# Side-chain swaps in a minibinder for DNA relaxase mbeA

The target is the bacterial DNA relaxase mbeA.

Target sequence: MIVKFHPRGRGGGAGPVDYLLGKDRQRDGATVLQGKPEEVRELIDASPYAKKYTSGVLSFAEEDLPPGQREKLMASFERVLMPGLDKDQYSVLWVEHQDKGRLELNFLIPNTELLTGKRLQPYYDRADRPRIDAWQTIVNGRLGLHDPNAPENRRALVTPSAMPKVKQEAAQAITRGLLALASSGELKTRPGRH

Starting binder: EEEEEEEFFEEFSAILAFLTAAIDFGEWDEYDEELFRRFDEIMRRLRDYRIREWDDEDEEDFEEEFREWFEENPEEFIEFMEAFIRFLRRRR

The two are predicted to dock like this:
Amino acid sequence: MIVKFHPRGRGGGAGPVDYLLGKDRQRDGATVLQGKPEEVRELIDASPYAKKYTSGVLSFAEEDLPPGQREKLMASFERVLMPGLDKDQYSVLWVEHQDKGRLELNFLIPNTELLTGKRLQPYYDRADRPRIDAWQTIVNGRLGLHDPNAPENRRALVTPSAMPKVKQEAAQAITRGLLALASSGELKTRPGRH
Amino acid sequence: EEEEEEEFFEEFSAILAFLTAAIDFGEWDEYDEELFRRFDEIMRRLRDYRIREWDDEDEEDFEEEFREWFEENPEEFIEFMEAFIRFLRRRR
Repeated sequence: MIVKFHPRGRGGGAGPVDYLLGKDRQRDGATVLQGKPEEVRELIDASPYAKKYTSGVLSFAEEDLPPGQREKLMASFERVLMPGLDKDQYSVLWVEHQDKGRLELNFLIPNTELLTGKRLQPYYDRADRPRIDAWQTIVNGRLGLHDPNAPENRRALVTPSAMPKVKQEAAQAITRGLLALASSGELKTRPGRH
Repeated sequence: EEEEEEEFFEEFSAILAFLTAAIDFGEWDEYDEELFRRFDEIMRRLRDYRIREWDDEDEEDFEEEFREWFEENPEEFIEFMEAFIRFLRRRR
């Protein structure tokens, strides 16, 4: 699974909603998983700001996921993208595409914080990219999802000697942090010993 | 140096992503009050940086504000990472 962000959304809401669902809302292979298309369009159109929405896709090599897993993935992505926000502070449209037998989970978020009417920026590339990339790698390792951009994930995760990728990334991050901060001898403990 | 700070920031970001995924996918089997409190404080600050009263043209200023906070407050990040390490040791 790869997270991709589309170029910053400067136009009205009709463009992205029509792309996701068709102008007649009859796009083949498109399914609304969460959110209300017309509500999201209206929130985008009502924005007084230049960049009105944030959008992108979770793109899979897999055709489908186990029952309940896409809902967990979508919720976890929202939490890692927009940390500390409650569900009543933002609006998100999730649309599944299954063109060509591969799963795509598309998201569209109005750049509006719903309780105050202030501007919401869900994604800052410099600040947030490392966290989103780490989440992508960790989740791919945990769920056994294909990650074509990670050299470490080119082999099957089911090999007997392979640690889950999620645990390896966390262990590496903690080990480096410990070496930067630690007194001698305290860095022998590694996270994720099982 | 800038490269050392970037590597530390990447490690910190990976821990945040790990904790988010661990909570969401059911690996969190015990509440750790200190770790959770520090995590929540950091996540709240990340929240606050993305809620503004002005237009997008100041986006570079937002990214710079967060990185400056990170660079100017190393003790907060160090204490969070130490709390995380203590949490992992208890799971042994």

All structures and binding effects described here are computed, not measured.

## Trial 1: R50S + E63D + F66L

Binder R50, in helix 2, forms a salt bridge with target D128 and hydrogen bonds to the backbone of Q121 and P122. Binder loop residue E63 hydrogen-bonds to the backbone of target D125 and R126, while F66, in helix 3, grazes target A127.

Together, the swaps are predicted to weaken binding sharply, leaving no reliable placement for the binder. Serine lacks arginine's reach and charge, a plausible cause, although no swap is isolated.

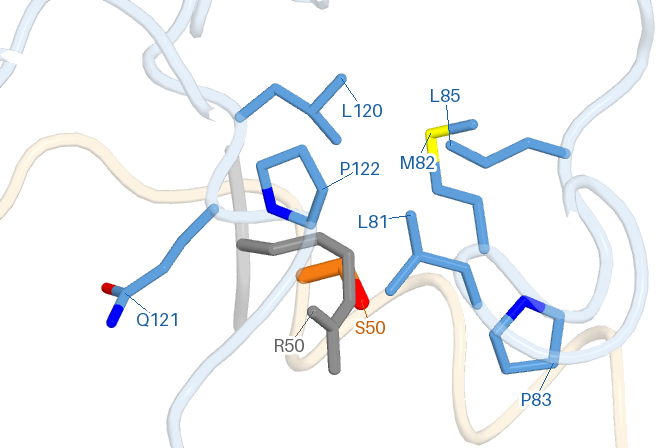
R50S near target P83, Q121 and P122, with the old side chain gray, the new one orange and target residues blue. Throughout, dashed lines are the polar contacts of just the one model drawn; the text counts only contacts that most of the models share.

## Trial 2: F9N + D56G + E63D

Binder F9, in helix 1, rests on target P130. The binder's loop residue D56 pairs with target R119, and its E63 lies against target Y124 and R126.

A large loss of binding is predicted, and the pose becomes uncertain. Removing both an aromatic contact and a salt bridge may be responsible.

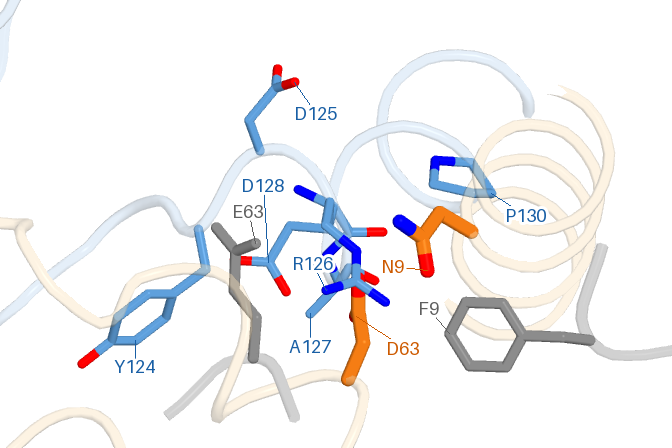
E63D and F9N overlaid on the earlier pose, near target Y124, R126 and P130.

## Trial 3: A14E + R50A + E53R

Binder A14, in helix 1, brushes target A134 and I138. Binder R50 pairs with target D128, and loop residue E53 with target K118.

This combination is predicted to weaken binding severely, with no dependable docking geometry. Each swap could hurt: E14 brings charge to a nonpolar patch, A50 cannot form a salt bridge, and R53 may repel the target's lysine.

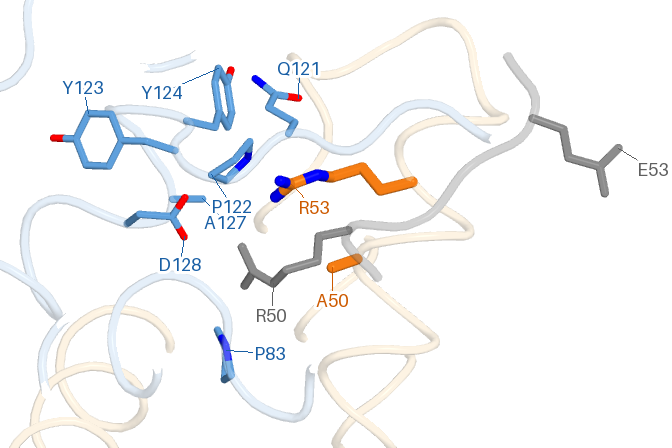
R50A and E53R with target Q121, P122 and D128.

## Trial 4: A17L + F62Y + E63I

Binder A17, in helix 1, nestles against target A134 and W135. The binder's loop residues F62 and E63 both touch target Y124.

Predicted binding is far weaker, and the complex cannot be modelled with confidence. Leucine may crowd a space suited to alanine, while isoleucine cannot make glutamate's side-chain hydrogen bonds.

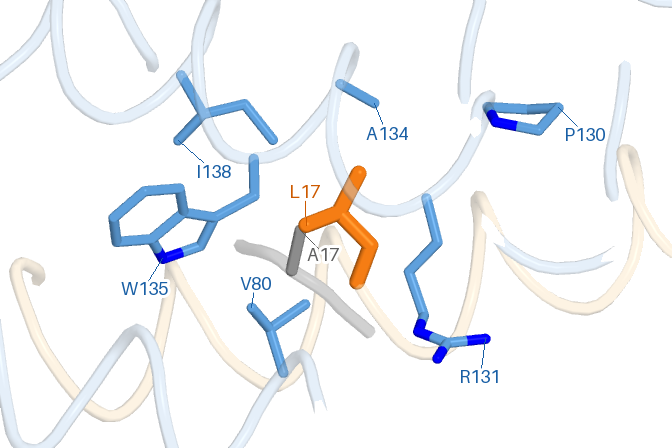
A17L among target R131, A134 and W135.

## Trial 5: E10Y + D24E + E63D

In the binder's helix 1, E10 skims target P130, while D24 hydrogen-bonds to target S76 and pairs with R79. Binder E63 holds the target backbone at D125 and R126.

Binding is predicted to stay about the same. In a shifted pose, Y10 reaches target P130, K167 and A171. E24 keeps the salt bridge but loses the hydrogen bond, D63 loses its backbone bonds, and binder E27 parts from target R142. Gains and losses may cancel, and the starting binder remains the working design.

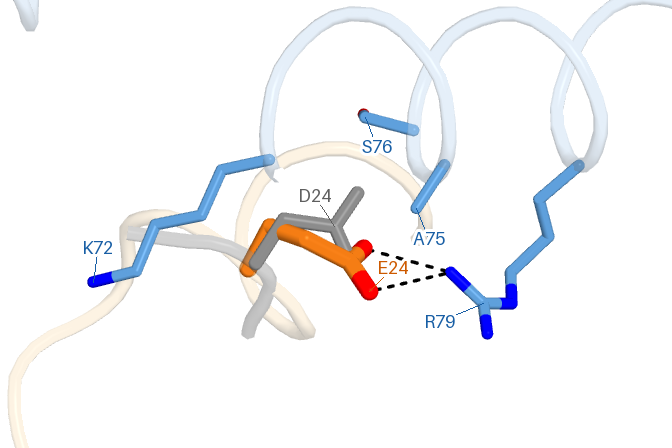
D24E beside target K72, S76 and R79.

## Trial 6: E7R

Binder E7, in helix 1, has no lasting contact with the target.

The charge reversal is predicted to strengthen binding, and it enters the working design. R7 makes no stable contact either, and binder E59 stops touching target Y124, so the contacts do not explain the gain. Arginine might relieve repulsion within the glutamate-rich start of the helix.

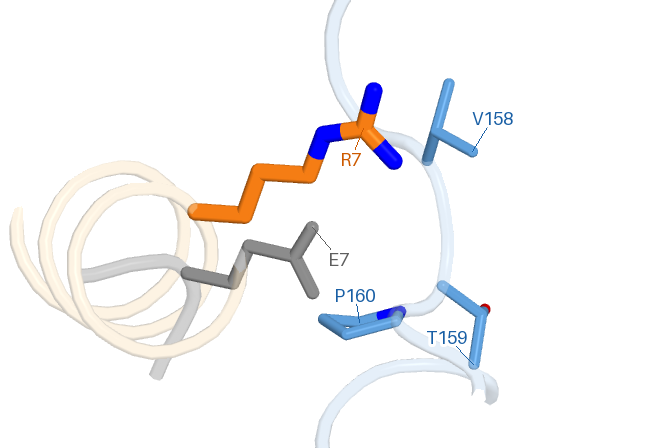
E7R with target V158, T159 and P160.

## Trial 7: A17V + E59Q + E63R

Binder A17 sits against target A134 and W135. In the binder's loop, E59 forms salt bridges with target R8 and K51, and E63 now also pairs with R8.

These swaps are predicted to weaken binding greatly, and no credible pose emerges. Valine may be too bulky, glutamine gives up a charge, and R63 would face target arginines. Their separate effects are unknown.

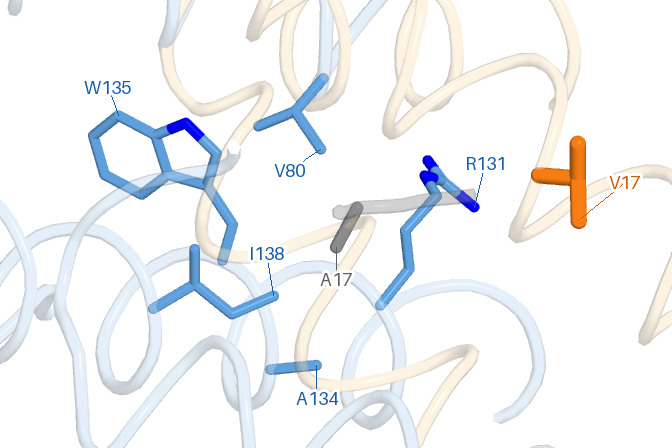
A17V overlaid on the earlier pose, near target A134 and W135.

## Trial 8: M43L

Binder M43, in helix 2, leans on target P83.

Leucine here is predicted to weaken binding. It still touches P83, and binder F66 gains contact with target A127, but binder Y49 loses its packing against target Y124 and binder E64 its salt bridge to target R126. A branched side chain may seat the helix less well than flexible methionine does.

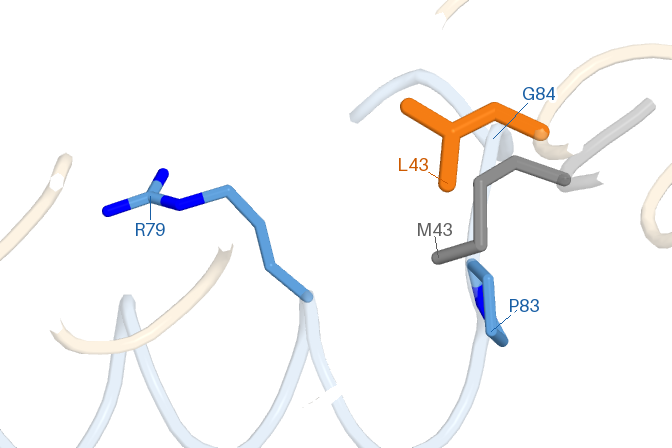
M43L next to target P83 and G84.

## Trial 9: E63D

Binder E63 pairs with target R8, lies against Y124 and R126, and hydrogen-bonds to the backbone of D125 and R126.

Alone, this swap leaves predicted binding essentially unchanged and is not kept. D63 retains only the Y124 contact, while binder D56 gains packing against target R119. This tolerance suggests that the accompanying swaps drove the losses in trials 1 and 2.

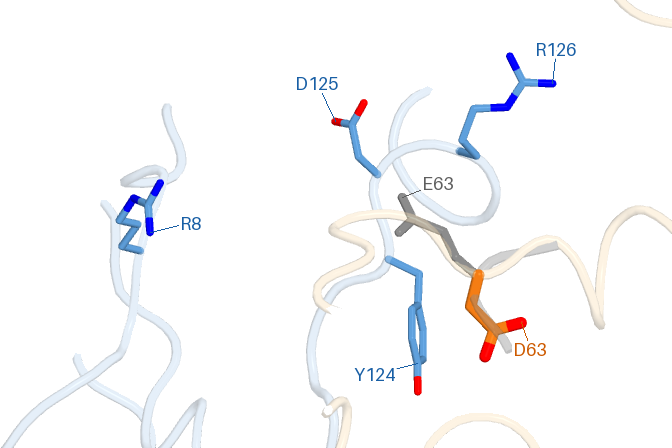
E63D near target R8, Y124 and R126.

## Trial 10: R50M + R52G + I85V

Binder R50 pairs with target D128 and bonds to the backbone of Q121 and P122. The binder's loop residue R52 makes a backbone-to-backbone hydrogen bond with target R119. Binder I85, in helix 4, has no persistent contact in the working design.

The set is predicted to weaken binding substantially. The pose moves, with M50 against target M82 and P83, and V85 against target L178. The backbone-to-backbone bonds at binder positions 50 and 52 survive, but R50's side-chain bonds vanish, and binder E64 and R67 lose polar links to target R126. Nonpolar packing seems a poor substitute for the arginine, though glycine may also loosen the loop.

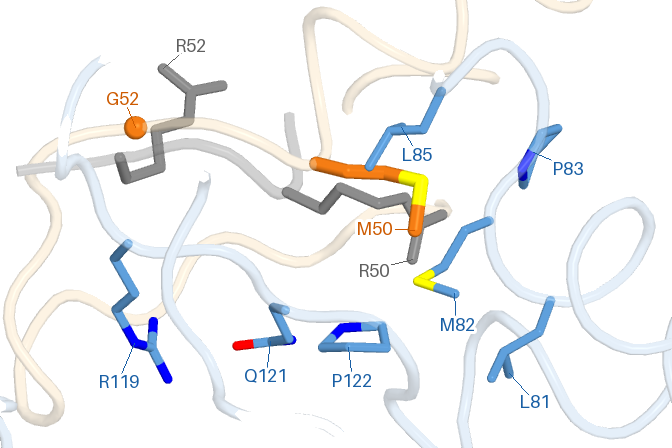
R50M and R52G with target M82, P83, R119 and Q121.

## Trial 11: D55E

Binder loop residue D55 touches target Y49.

Little change in binding is predicted, and the working design keeps aspartate. The longer E55 adds hydrogen bonds to the backbone of target A50 and K51 and a salt bridge with R119. These may gain little over interactions with water.

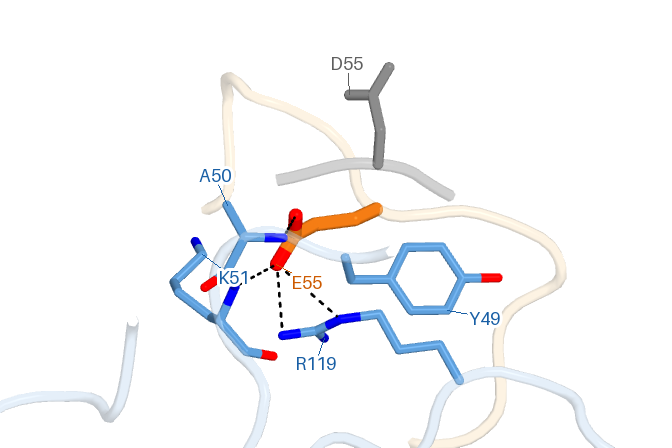
D55E beside target Y49, K51 and R119.

## Trial 12: W28I + I51V + E63D

All three sit in binder loops. W28 has no regular target contact, I51 lies against target E113 and K118, and E63 engages target R8 and the Y124–R126 stretch.

The combination is predicted to strengthen binding, and all three swaps join E7R in the working design. I28 stays clear of the target, V51 keeps the same neighbors, and D63 holds the Y124–R126 stretch without the R8 salt bridge. The pose shifts, drawing binder F25 away from target L73 and S76. The contacts offer no clear explanation. Since E63D alone was neutral, the other swaps or their combination probably matter.

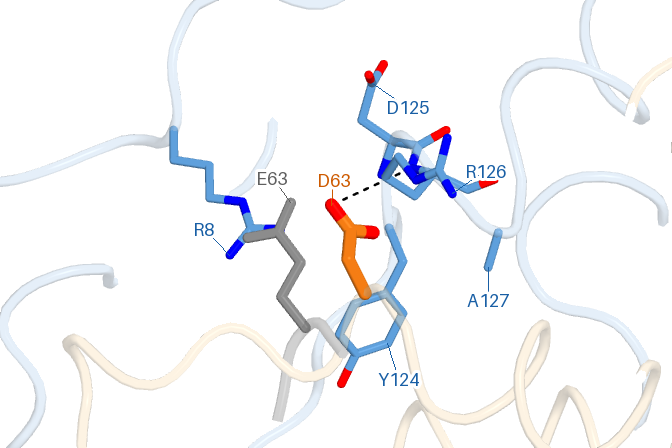
E63D with target Y124, D125 and R126.

## Trial 13: R92Q

R92, the binder's last residue, does not consistently touch the target.

Glutamine is predicted to leave binding much as it was and is not adopted. The pose shifts, but Q92 also stays unengaged, suggesting that this charge matters little.

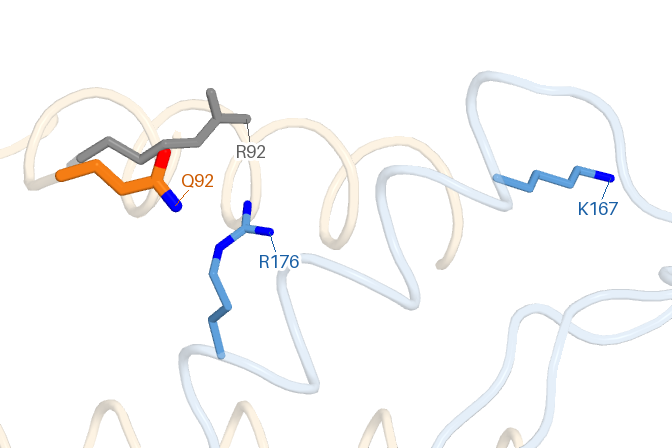
R92Q with target K167 and R176.

## Trial 14: F8I + W54D + D63N

Binder F8, in helix 1, covers target G177 and L181. The binder's loop residue W54 lies against target Y49 and K118 and hydrogen-bonds to the backbone of G117. Binder D63 bonds to the target backbone at D125 and R126.

Weaker binding is predicted, so the working design stands. In an altered pose, I8 loses contact, D54 only grazes target Y49 and R119, and N63 bonds instead to target Q121 and D128. The loss of broad aromatic surfaces is a likely contributor, but the swaps are not separated.

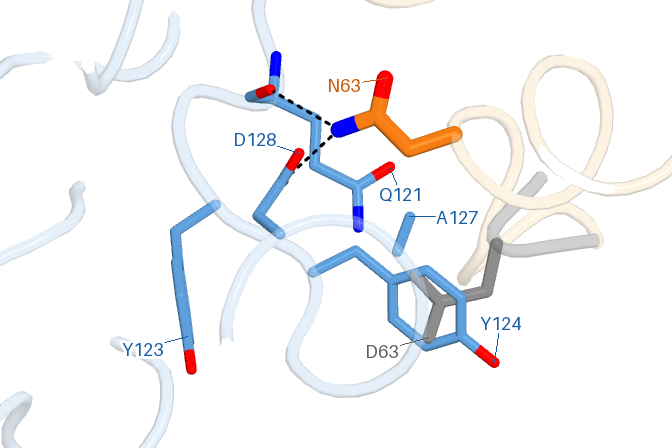
D63N near target Q121, Y124 and D128, with the old binder overlaid on the new pose.

## Trial 15: R90E

Binder R90, in helix 4, has no sustained contact with the target.

The reversal has no appreciable effect on predicted binding and is not carried forward. Binder F25 gains contact with target S76, and binder W54 with target Y124, but E90 itself finds no partner, probably because it lies outside the interface.

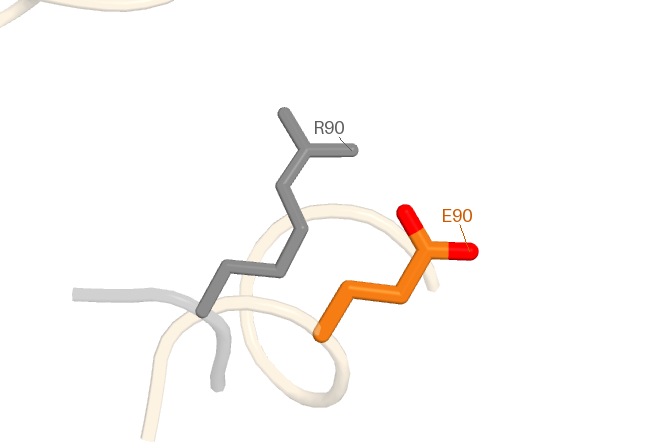
R90E, with no target residue close enough to draw.

## Trial 16: F9N

Binder F9 rests on target A127 and P130.

This single swap is predicted to weaken binding drastically. N9 loses both contacts, the pose shifts, and binder D63, E64 and R67 lose polar links to target R126. The ring appears to anchor this region in a way that small, polar asparagine cannot, which could also account for much of the loss in trial 2.

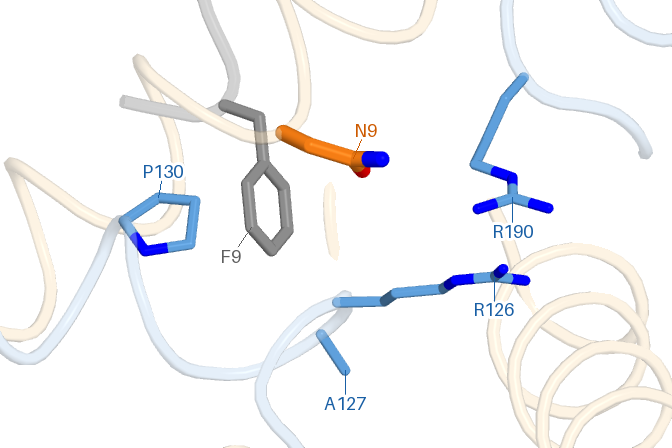
F9N near target R126, A127 and P130.

## What the predictions favor

The best design overall comes from trial 12 and carries E7R + W28I + I51V + E63D. It is predicted to bind more strongly than the starting binder, with a confidently modelled interface.

Final binder: EEEEEERFFEEFSAILAFLTAAIDFGEIDEYDEELFRRFDEIMRRLRDYRVREWDDEDEEDFDEEFREWFEENPEEFIEFMEAFIRFLRRRR

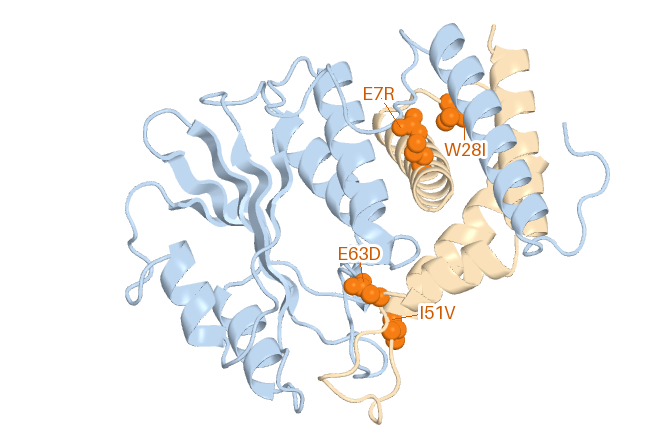
The final complex, with the target pale blue, the binder pale orange and the changed side chains as orange spheres.

The clearest preferences, each from a single swap, are for binder phenylalanine over asparagine at position 9, against target A127 and P130, and methionine over leucine at 43, against target P83. Arginine is favored over glutamate at 7, despite making no steady contact.

Combined swaps give less certain support to a small alanine at binder position 17, beside target A134 and W135, aromatic rings at 8 and 54, and arginine at 50, which pairs with target D128. Acidic binder residues at 24, 27, 53 and 64 meet target R79, R142, K118 and R126, respectively, and position 63 accepts either glutamate or aspartate.

The predictions argue against making the nonpolar anchor at 9 polar and, more tentatively, against enlarging A17, replacing R50 or turning positive charge toward the target's lysines and arginines. Extra polar contacts at binder position 55, or charge changes at 90 and 92, offer little predicted benefit.